# Designing an antibody against a staphylococcal MarR-type protein

Charged protein surfaces pose an awkward chemical problem. Their side chains are already comfortable in water, so a binder must replace whatever hydrogen bonds it takes away. The site here, on an HTH MarR-type domain-containing protein from Staphylococcus, was largely helical and mixed acidic and basic residues with a few aromatic and aliphatic ones. All structures and outcomes below were predicted by a model, and none was measured.

Target sequence: MDVNQLFNSFTELYRPYIKRIQPILDKYDLHTAQFLVLKDIYLHEQTTLVQISKRRSIEKPSARKLLKVLIEQELLIITQGEDKREKLISLSDKGFRVYQEAMDDITAFQESVIDQAALNEKEINAAVQTFEKLKNIL

Starting antibody Fv: VH: QVQLQESGPELVKPGASVKISCKASGYTKTRFLTSWVKQSNGKSLEWIGIIGSRGSDINYNQKFKGKATLTVDQASSTAYMQLNSLTSEDSAVYYCVRQEFGKKPSLYWGQGTTLTVSS VL: DIVLTQSPSSIYASLGERVTLTCKASQDIRNSLNWFQQKPGKSPKTLIYRTRRLADGVPSRFSGGGSGQDYSLTISSLEFEDIGIYYCLQYTNFHGTFGGGTRLEIK

Predicted starting complex, target first:
Amino acid sequence: MDVNQLFNSFTELYRPYIKRIQPILDKYDLHTAQFLVLKDIYLHEQTTLVQISKRRSIEKPSARKLLKVLIEQELLIITQGEDKREKLISLSDKGFRVYQEAMDDITAFQESVIDQAALNEKEINAAVQTFEKLKNIL
Amino acid sequence: QVQLQESGPELVKPGASVKISCKASGYTKTRFLTSWVKQSNGKSLEWIGIIGSRGSDINYNQKFKGKATLTVDQASSTAYMQLNSLTSEDSAVYYCVRQEFGKKPSLYWGQGTTLTVSS
Amino acid sequence: DIVLTQSPSSIYASLGERVTLTCKASQDIRNSLNWFQQKPGKSPKTLIYRTRRLADGVPSRFSGGGSGQDYSLTISSLEFEDIGIYYCLQYTNFHGTFGGGTRLEIK
């Protein structure tokens, strides 16, 4: 068993996957990078630019540009945090709806891919467990 | 578990207004959607509208525009539907339906509010 | 508005029988379809969400399927407690519509 194949497999999967979801996101006027920031905010409910930048491994100026687009589309709510200069970021009601609709479309695509690849539940669960164990170390 | 409690049965006169509440209790998420449903004659289900958890992003079935007004009080996790200019045709059971998302998506139904409009 | 047509309108079936209900949409609803059961005098209970996902506490004899415009709910072995009216609901584009319902009775 070649452990390099495990790591090569997930790195080689990522780019083709992202290329396939971009046409889905075009319906919502979102680029993949913008959607991933929207998803990050959805998952953390309330967060900050610094936290987004750290979790997404993107530079603060890049995160700020992505957030600016999401704000212009009225997908985010900005409030003042406990620190006087800290801004807290969360989804607006529109942002929540857009995320859910986009994610429903992405889920339909994912289900199609799983069916075409003939993956069973056991194979999927094993892969998820593998990636979770690796994530906990990295 | 989320439990939805609607306000109790209402008996009202034609021309009046009523405000039905839908309060979530137990563990609740901060992001959800609330829909309202009318059931006539114990069978016919009609979707009235939907509102976001912050009280915005509202969409109404065209049939109920002007009849129904949806609001939310975030602090109390309570959704409201006001029905105006009541007639006997508004007599029905009204449900709130809460859509929660995430690892185990859920659709919760309130117990129903019976509205009777009579002279 | 997206129209949902449920068929049949009524089913009379024996205990242990396999029962299939259908729900046809007037356009592609991208698997955004839920199934509910309503017993007399009770509020609806969610059985299936997003075409095939079983809700918590729902027996495994229930299953959902379909895609595009054609959807189904199957009860693999009918039990007495399954009597009631079954509704489908689509919720695409932030707007819901219901099917007319299928009444399930046991012979």
């Amino acid at each position: 068993m070649d452990v390099n194949q495990l790591f090569n497999s997930f790195t080689e999967l990522y780019r083709p996957y992202i290329k396939r979801i971009q046409p889905i996101l075009d319906k919502y006027d979102l680029h993949t990078a913008q959607f991933l920031v929207l998803k990050d905010i959805y998952l953390h409910e309330q967060t900050t630019l610094v936290q987004i930048s750290k979790r997404r491994s993107i530079e603060k100026p890049s995160a700020r540009k992505l957030l600016k687009v999401l704000i212009e589309q009225e997908l985010l709510i900005i409030t003042q945090g406990e620190d006087k200069r800290e801004k807290l970021i969360s989804l607006s009601d529109k942002g929540f709806r857009v995320y859910q609709e986009a994610m429903d479309d992405i889920t339909a695509f994912q289900e199609s891919v799983i069916d075409q690849a003939a993956l069973n539940e056991k194979e999927i669960n094993a892969a998820v467990q593998t990636f979770e164990k690796l994530k906990n170390i990295l | 578990q989320v439990q939805l409690q609607e306000s109790g049965p209402e008996l009202v006169k034609p021309g009046a207004s009523v405000k039905i509440s839908c309060k979530a209790s137990g563990y609740t998420k901060t992001r959800f959607l609330t829909s309202w449903v009318k059931q006539s004659n114990g069978k016919s289900l009609e979707w009235i509208g939907i509102i976001g958890s912050r009280g915005s992003d509202i969409n109404y079935n065209q049939k109920f525009k002007g009849k129904a007004t949806l609001t939310v009080d975030q602090a109390s996790s309570t959704a409201y539907m006001q029905l105006n200019s009541l007639t006997s045709e508004d007599s029905a059971v009204y449900y709130c339906v809460r859509q929660e998302f995430g690892k185990k998506p859920s659709l919760y139904w309130g117990q129903g509010t019976t509205l009777t409009v009579s002279s | 508005d997206i129209v949902l047509t449920q068929s049949p309108s009524s089913i009379y079936a024996s205990l242990g029988e396999r029962v299939t209900l259908t729900c046809k949409a007037s356009q592609d609803i991208r698997n955004s379809l839920n199934w509910f059961q309503q017993k007399p005098g009770k509020s609806p209970k969610t059985l299936i969400y997003r075409t095939r996902r079983l809700a918590d506490g729902v027996p495994s004899r229930f299953s959902g399927g379909g895609s595009g415009q054609d959807y189904s709910l199957t009860i693999s072995s009918l039990e007495f407690e399954d009597i009631g009216i079954y509704y489908c609901l689509q919720y695409t584009n932030f707007h819901g519509t219901f099917g007319g319902g299928t009444r399930l009775e046991i012979k």

H: and L: mark the antibody's heavy and light chains, and residues without a prefix belong to the target. Numbering runs sequentially along each chain.

At the start, heavy-chain loops carried the modelled interface. H:Arg31 and H:Phe101 lay against Phe96, while CDR-H2 met Ile77, Ser90 and Asp93. A script chose the edits, and each variant was built on and compared with the best design so far, called the working design.

Variant 1 combined H:Ser56Asp, H:Gln99Phe and H:Phe101Tyr. The serine and glutamine had no lasting target contact, while H:Phe101, in CDR-H3, rested against Phe96 and Gln100. Adding these edits was predicted to make binding much weaker. The model could not place the variant reliably, leaving no contacts to interpret and no way to single out an edit. The starting design stayed.

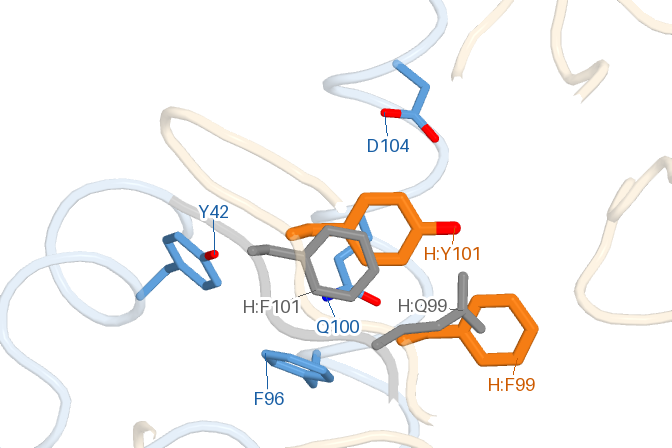
H:Phe101Tyr and H:Gln99Phe with Tyr42, Phe96, Gln100 and Asp104; in the close-ups, old side chains are gray, new ones orange and target residues blue. Each close-up shows one of several predicted models, with close polar atoms joined by dashes; only those that persist from model to model count as bonds in the text.

Variant 2 made H:Arg31Gln, L:Asn31Thr and L:Phe94Tyr. The CDR-H1 arginine leaned on Phe96, the asparagine had no regular partner, and the CDR-L3 phenylalanine grazed Arg97. The set appeared to leave predicted affinity higher, and all three edits entered the working design. H:Gln31 kept the Phe96 contact and hydrogen-bonded to the Leu91 backbone, L:Tyr94 settled against Arg97, and L:Thr31 remained unengaged. Either new interaction could have helped, but this comparison could not divide the credit.

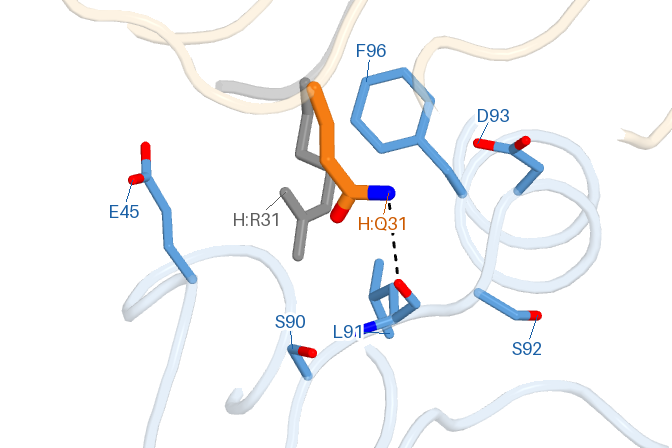
H:Arg31Gln with Leu91, Ser92, Asp93 and Phe96.

Variant 3 introduced H:Ser56Asn, H:Phe101Arg and H:Gly102Lys. In the working design, H:Ser56 now hydrogen-bonded to Asp93 through both backbone and side chain, H:Phe101 touched Phe96 and Gln100, and the H:Gly102 backbone bonded to Tyr42. This variant was a far weaker predicted binder and was dropped. No dependable binding arrangement emerged. Replacing a ring and a flexible glycine with long cations might have disrupted CDR-H3, though the serine edit could also have mattered.

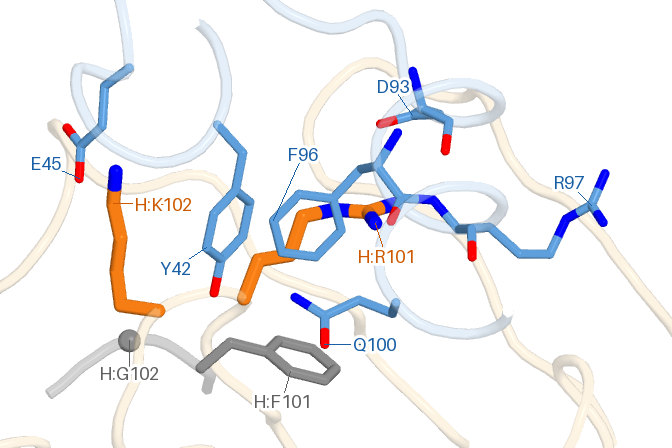
H:Phe101Arg and H:Gly102Lys, overlaid on the earlier design's pose, with Tyr42, Phe96, Arg97 and Gln100.

Variant 4 tested L:Arg30Ser, at a CDR-L1 position that formed a salt bridge with Asp105. The computed effect on binding was favorable, and the edit was carried forward. The serine made no sustained contact, but CDR-L2 gained several: L:Arg50 bonded to the Asp104 backbone and lay against Ala108, and L:Arg53 formed a salt bridge with Asp104. H:Phe101 meanwhile let go of Phe96. Removing one arginine may have allowed the other two to fit the acidic patch better.

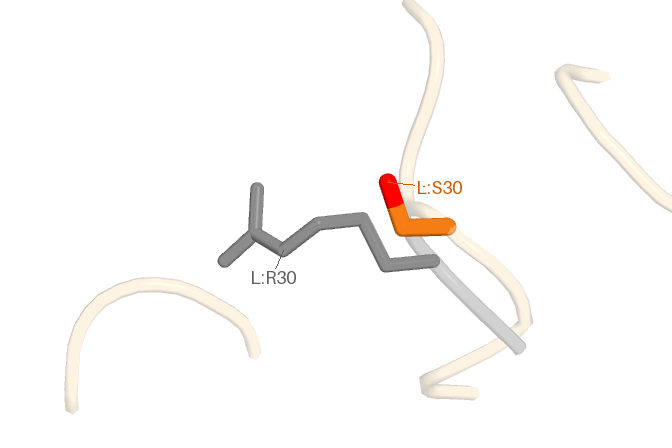
L:Arg30Ser, with the old binder overlaid on the new pose and no target residue near enough to draw.

Variant 5 combined H:Lys29Asn, H:Arg54Tyr and L:Tyr91Arg. The lysine touched Tyr42 and formed a salt bridge with Glu45. The arginine lay along Ile77, Ser92 and Asp93, bonding to Ser90 and the Leu91 backbone, and the tyrosine bonded to Asp104. The model suggested this variant might well bind far less tightly, so it was set aside. H:Asn29 and L:Arg91 found no stable partners. H:Tyr54 retained Ile77 and Asp93 but lost the bonds to Ser90 and Leu91. The H:Thr30 bond to Glu45 and the L:Arg53 bridge to Asp104 also went, so the cost was probably spread across the site.

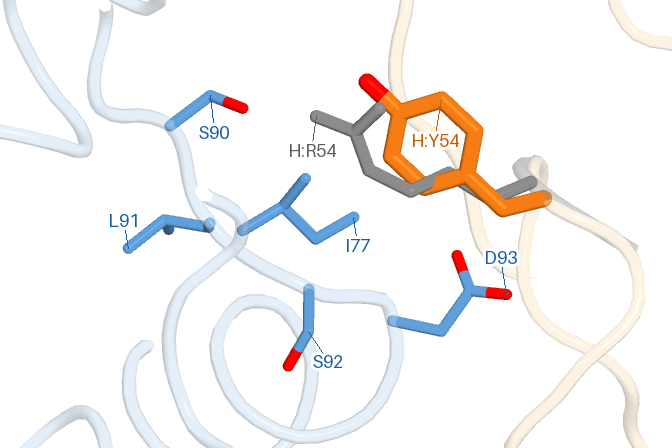
H:Arg54Tyr with Ile77, Ser90, Leu91, Ser92 and Asp93.

Variant 6 made H:Lys29Arg, H:Ser56His and L:Tyr49Ala. The lysine paired with Glu45, the serine bonded to Asp93, and the framework tyrosine sat against Asp104. In predicted binding, the set badly underperformed the working design, which stayed. The antibody shifted position. H:Arg29 bonded to the Tyr42 backbone but lost the salt bridge, H:His56 kept only its backbone bond, and L:Ala49 fell out of contact. L:Arg50 and L:Tyr91 also lost hydrogen bonds to Asp104. Each edit gave something up, and any could have contributed.

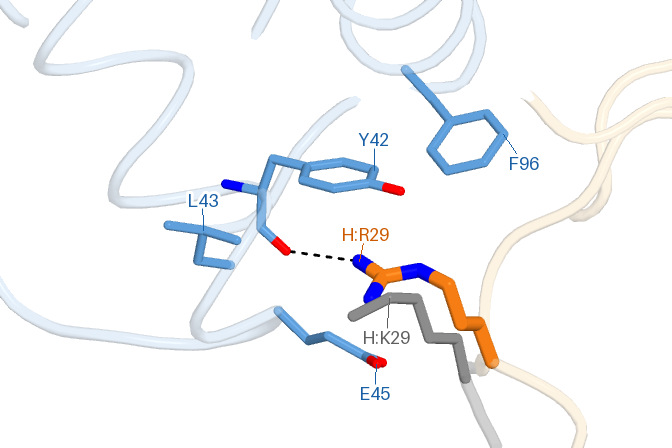
H:Lys29Arg with Tyr42, Leu43, Glu45 and Phe96.

Variant 7 tested H:Leu33Phe, where the CDR-H1 leucine nestled against Phe96. Adding this edit was expected to weaken binding, and it was not kept. The ring reached Asp93 and Arg97 as well as Phe96, but H:Thr30 lost Glu45, L:Arg50 lost Ala108 and L:Tyr91 lost Asp104. The extra bulk probably won local contact at the expense of the overall fit.

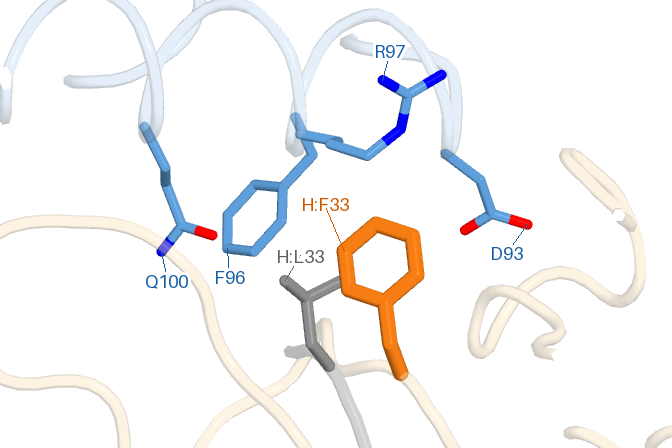
H:Leu33Phe with Asp93, Phe96, Arg97 and Gln100.

Variant 8 tested L:Thr92Phe, at a CDR-L3 position with no consistent target contact. The edit seemed to leave computed affinity lower, so threonine stayed. The new ring only brushed Lys27, and the contacts offered no clear explanation for the decline.

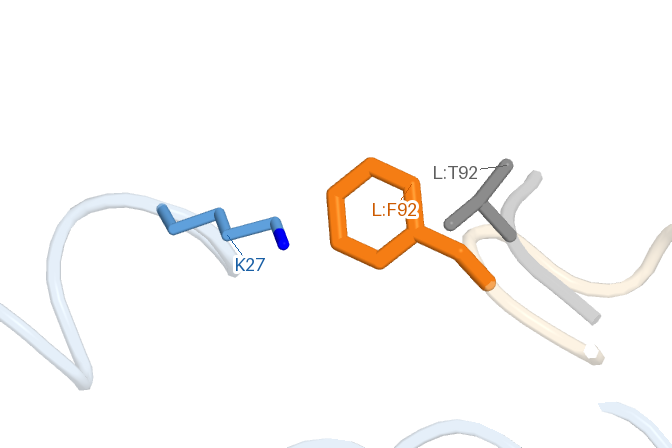
L:Thr92Phe with Lys27.

Variant 9, H:Gln31Arg, restored the starting residue. The glutamine had touched Leu91 and Phe96 and bonded to the Leu91 backbone. This variant was a much weaker binder in the model, and glutamine was retained. Arginine bonded to the Ser92 backbone and formed a salt bridge with Asp93, while H:Phe101 regained Phe96. However, the Leu91 bond disappeared, along with contacts from H:Thr30 to Glu45 and H:Arg54 to Ser92, and the L:Arg50 bridge to Asp104. This isolated reversal suggested that glutamine had contributed in variant 2, perhaps because its shorter amide side chain fitted the Leu91 backbone.

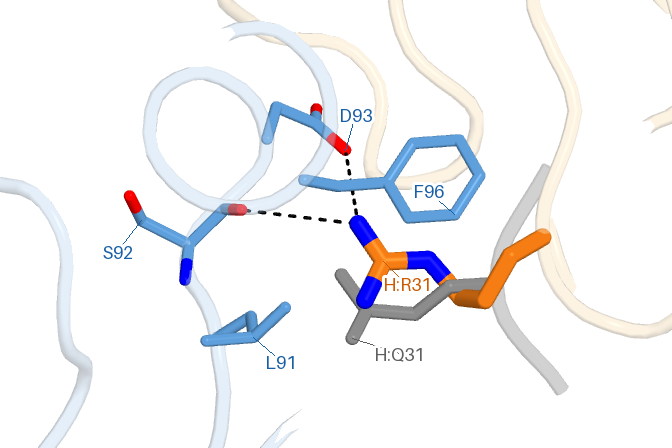
H:Gln31Arg with Leu91, Ser92, Asp93 and Phe96.

Variant 10 tested H:Ser56Lys, replacing the CDR-H2 serine whose backbone and hydroxyl both bonded to Asp93. The predicted effect on binding was strongly unfavorable, and the edit was discarded. Lysine kept the backbone bond and still touched Asp93, but formed no salt bridge. H:Phe101 regained Phe96, while H:Gln31 lost its Leu91 bond and both CDR-L2 arginines lost contacts. A small, well-placed hydroxyl apparently suited this spot better than an opposite charge, consistent with the earlier variants carrying aspartate, asparagine or histidine here.

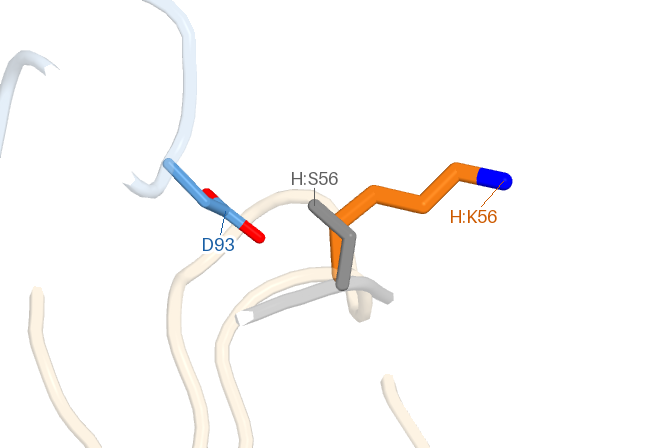
H:Ser56Lys with Asp93.

Variant 11 combined H:Lys29Arg, L:Tyr49Arg and L:Arg50Tyr. The lysine paired with Glu45 and the tyrosine rested on Asp104, while L:Arg50 bridged Asp104 and Asp105 and touched Ala108. The prediction was that this variant might well bind far less tightly, and it was dropped. The binding position moved, and H:Arg29 again lacked the Glu45 salt bridge. L:Arg49 found no steady partner, L:Tyr50 merely lay against Asp104, and L:Tyr91 lost its hydrogen bond. Moving the charge by one position seemingly failed to preserve its role, although the heavy-chain edit clouded that reading.

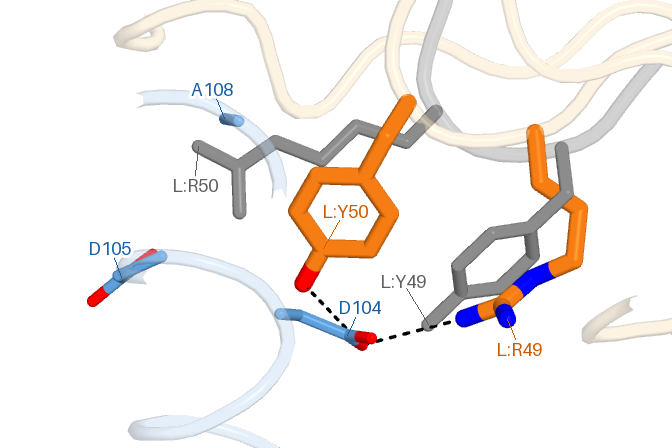
L:Arg50Tyr and L:Tyr49Arg with Asp104, Asp105 and Ala108.

Variant 12 tested H:Gln31Trp, at the glutamine that touched Phe96 and bonded to the Leu91 backbone. Its computed binding fell far short of the working design's, so glutamine stayed. Tryptophan covered Leu91 and Phe96 without making the hydrogen bond. H:Phe101 regained Phe96, but H:Thr30 lost Glu45, H:Arg54 lost Ser90 and L:Arg50 lost Ala108. Like arginine, tryptophan may have been too large to preserve the surrounding polar network.

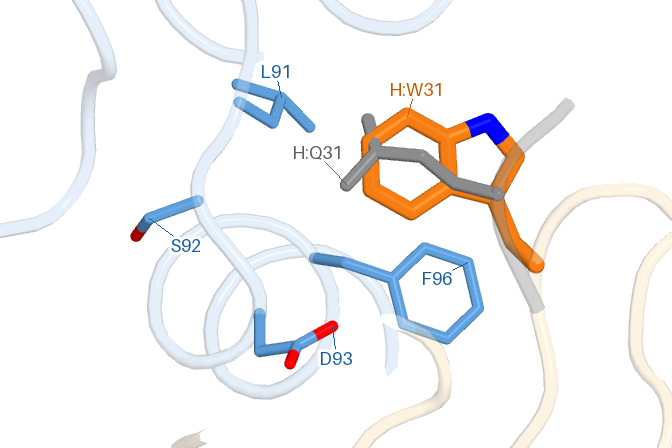
H:Gln31Trp with Leu91, Ser92, Asp93 and Phe96.

Variant 13 tested H:Leu33Lys, at the leucine beside Phe96. Adding this edit was predicted to make binding much weaker, and it was not adopted. The model found no trustworthy placement for the antibody. Burying a charge at this nonpolar contact, close to Arg97, would plausibly be costly, but there were no contacts to confirm that.

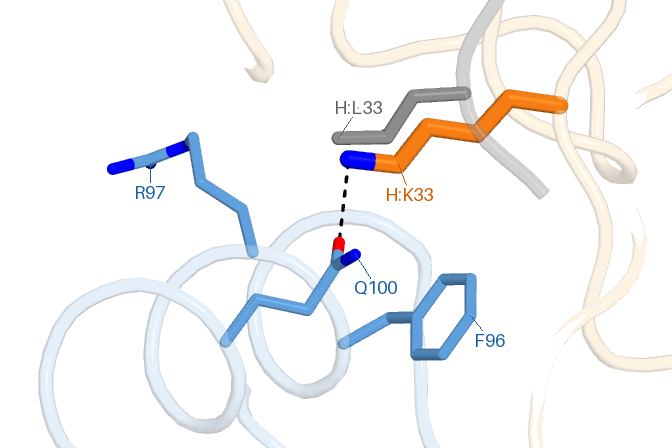
H:Leu33Lys with Phe96, Arg97 and Gln100.

Variant 14 tested L:Arg53Leu. This CDR-L2 arginine formed salt bridges with Asp104 and Glu111, bonded to the Asp104 backbone and touched Thr107. The edit appeared to leave modelled affinity far lower, so arginine stayed. Leucine made no lasting contact, and L:Tyr91 lost Asp104. H:Phe101 gained Phe96 and a backbone bond to Tyr42, evidently without compensating. Spanning the two acids probably required arginine's reach and charge.

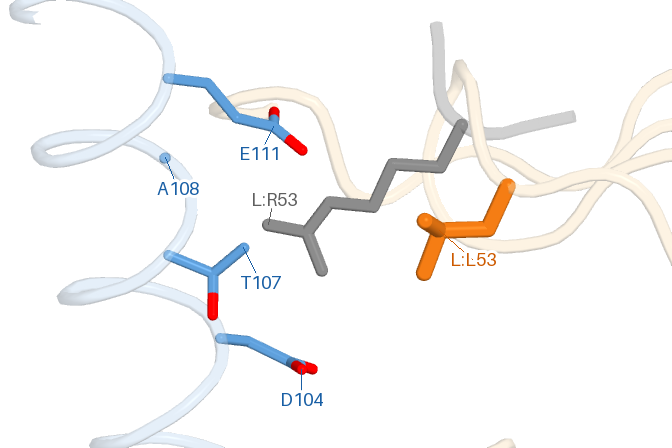
L:Arg53Leu with Asp104, Thr107, Ala108 and Glu111.

Variant 15 made H:Leu33Tyr, H:Gly55Ser and L:Tyr91Met. The leucine touched Phe96, the glycine backbone bonded to Asp93, and the tyrosine bonded to Asp104. This variant was a far weaker predicted binder and was left behind. H:Tyr33 reached Asp93, Phe96 and Arg97 and bonded to the Asp93 backbone, while H:Phe101 regained Phe96. But H:Ser55 only skimmed Asp93, L:Met91 lost contact, H:Gln31 lost its Leu91 bond, and L:Arg50 released Asp105 and Ala108. The pattern recalled the crowding suspected in variant 7, though no edit could be blamed alone.

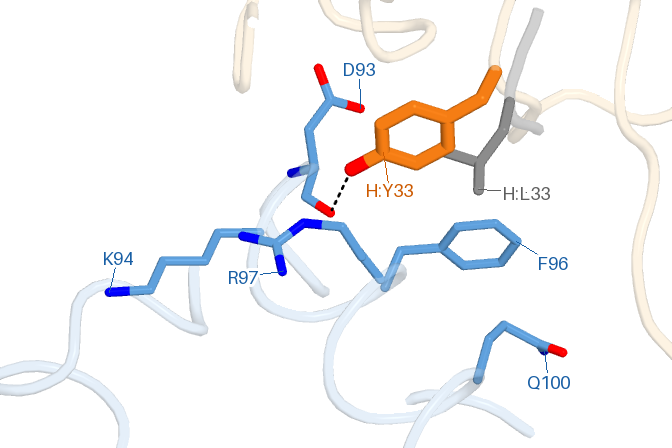
H:Leu33Tyr with Asp93, Phe96 and Arg97.

Variant 16 tested H:Phe32Trp, where the CDR-H1 ring made only glancing contact with Phe96. The computed effect on binding was roughly neutral, and the working design was unchanged. Tryptophan touched Phe96 just as lightly, suggesting that its extra surface went unused.

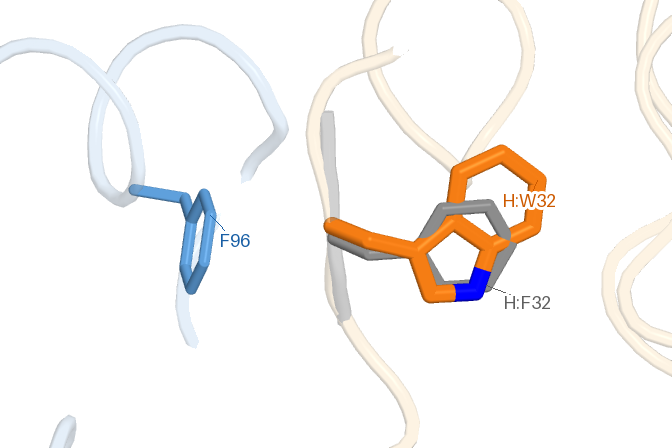
H:Phe32Trp with Phe96.

The best design overall was variant 4, carrying H:Arg31Gln, L:Arg30Ser, L:Asn31Thr and L:Phe94Tyr. It was predicted to bind far better than the starting antibody, with moderate confidence in the modelled interface.

Final antibody Fv: VH: QVQLQESGPELVKPGASVKISCKASGYTKTQFLTSWVKQSNGKSLEWIGIIGSRGSDINYNQKFKGKATLTVDQASSTAYMQLNSLTSEDSAVYYCVRQEFGKKPSLYWGQGTTLTVSS VL: DIVLTQSPSSIYASLGERVTLTCKASQDISTSLNWFQQKPGKSPKTLIYRTRRLADGVPSRFSGGGSGQDYSLTISSLEFEDIGIYYCLQYTNYHGTFGGGTRLEIK

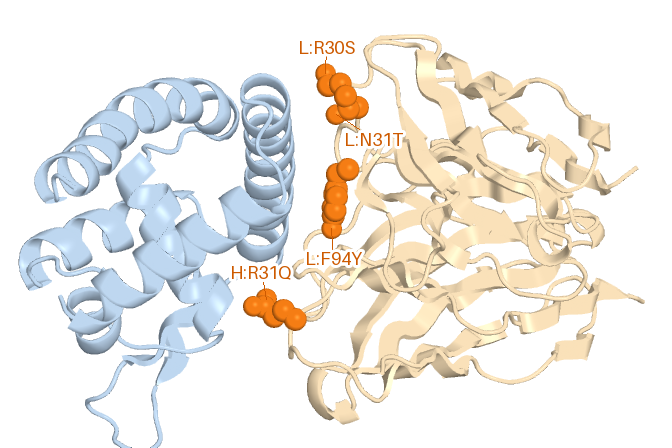
The final complex, with the target pale blue, the binder pale orange and side chains that differ from the start shown as orange spheres.

So what did this target want? Around Ser90 to Phe96, the predictions favored closely fitted hydrogen bonding and modest bulk: glutamine at H:31 for the Leu91 backbone, a small hydroxyl from H:Ser56 for Asp93, and a compact nonpolar H:Leu33 against Phe96. At the acidic patch of Asp104, Asp105 and Glu111, they favored long, positive side chains, most clearly L:Arg53, alongside L:Arg50.

Other contacts looked worth preserving, although their individual value was never isolated. H:Arg54 reached Ser90 and Leu91, the H:Ser53 and H:Gly55 backbones held Asp93, and H:Lys29 and H:Thr30 met Glu45. H:Asp57 and L:Tyr94 engaged Arg97, H:Phe101 covered Gln100, and L:Tyr49 and L:Tyr91 supported Asp104.

The predictions argued against larger rings at H:31, H:33 and L:92, and against adding positive charge simply because an acid was nearby. Serine beat arginine at L:30, glutamine beat arginine at H:31, and serine beat lysine at H:56. A salt bridge appeared to pay only when the rest of the interface could stay seated around it.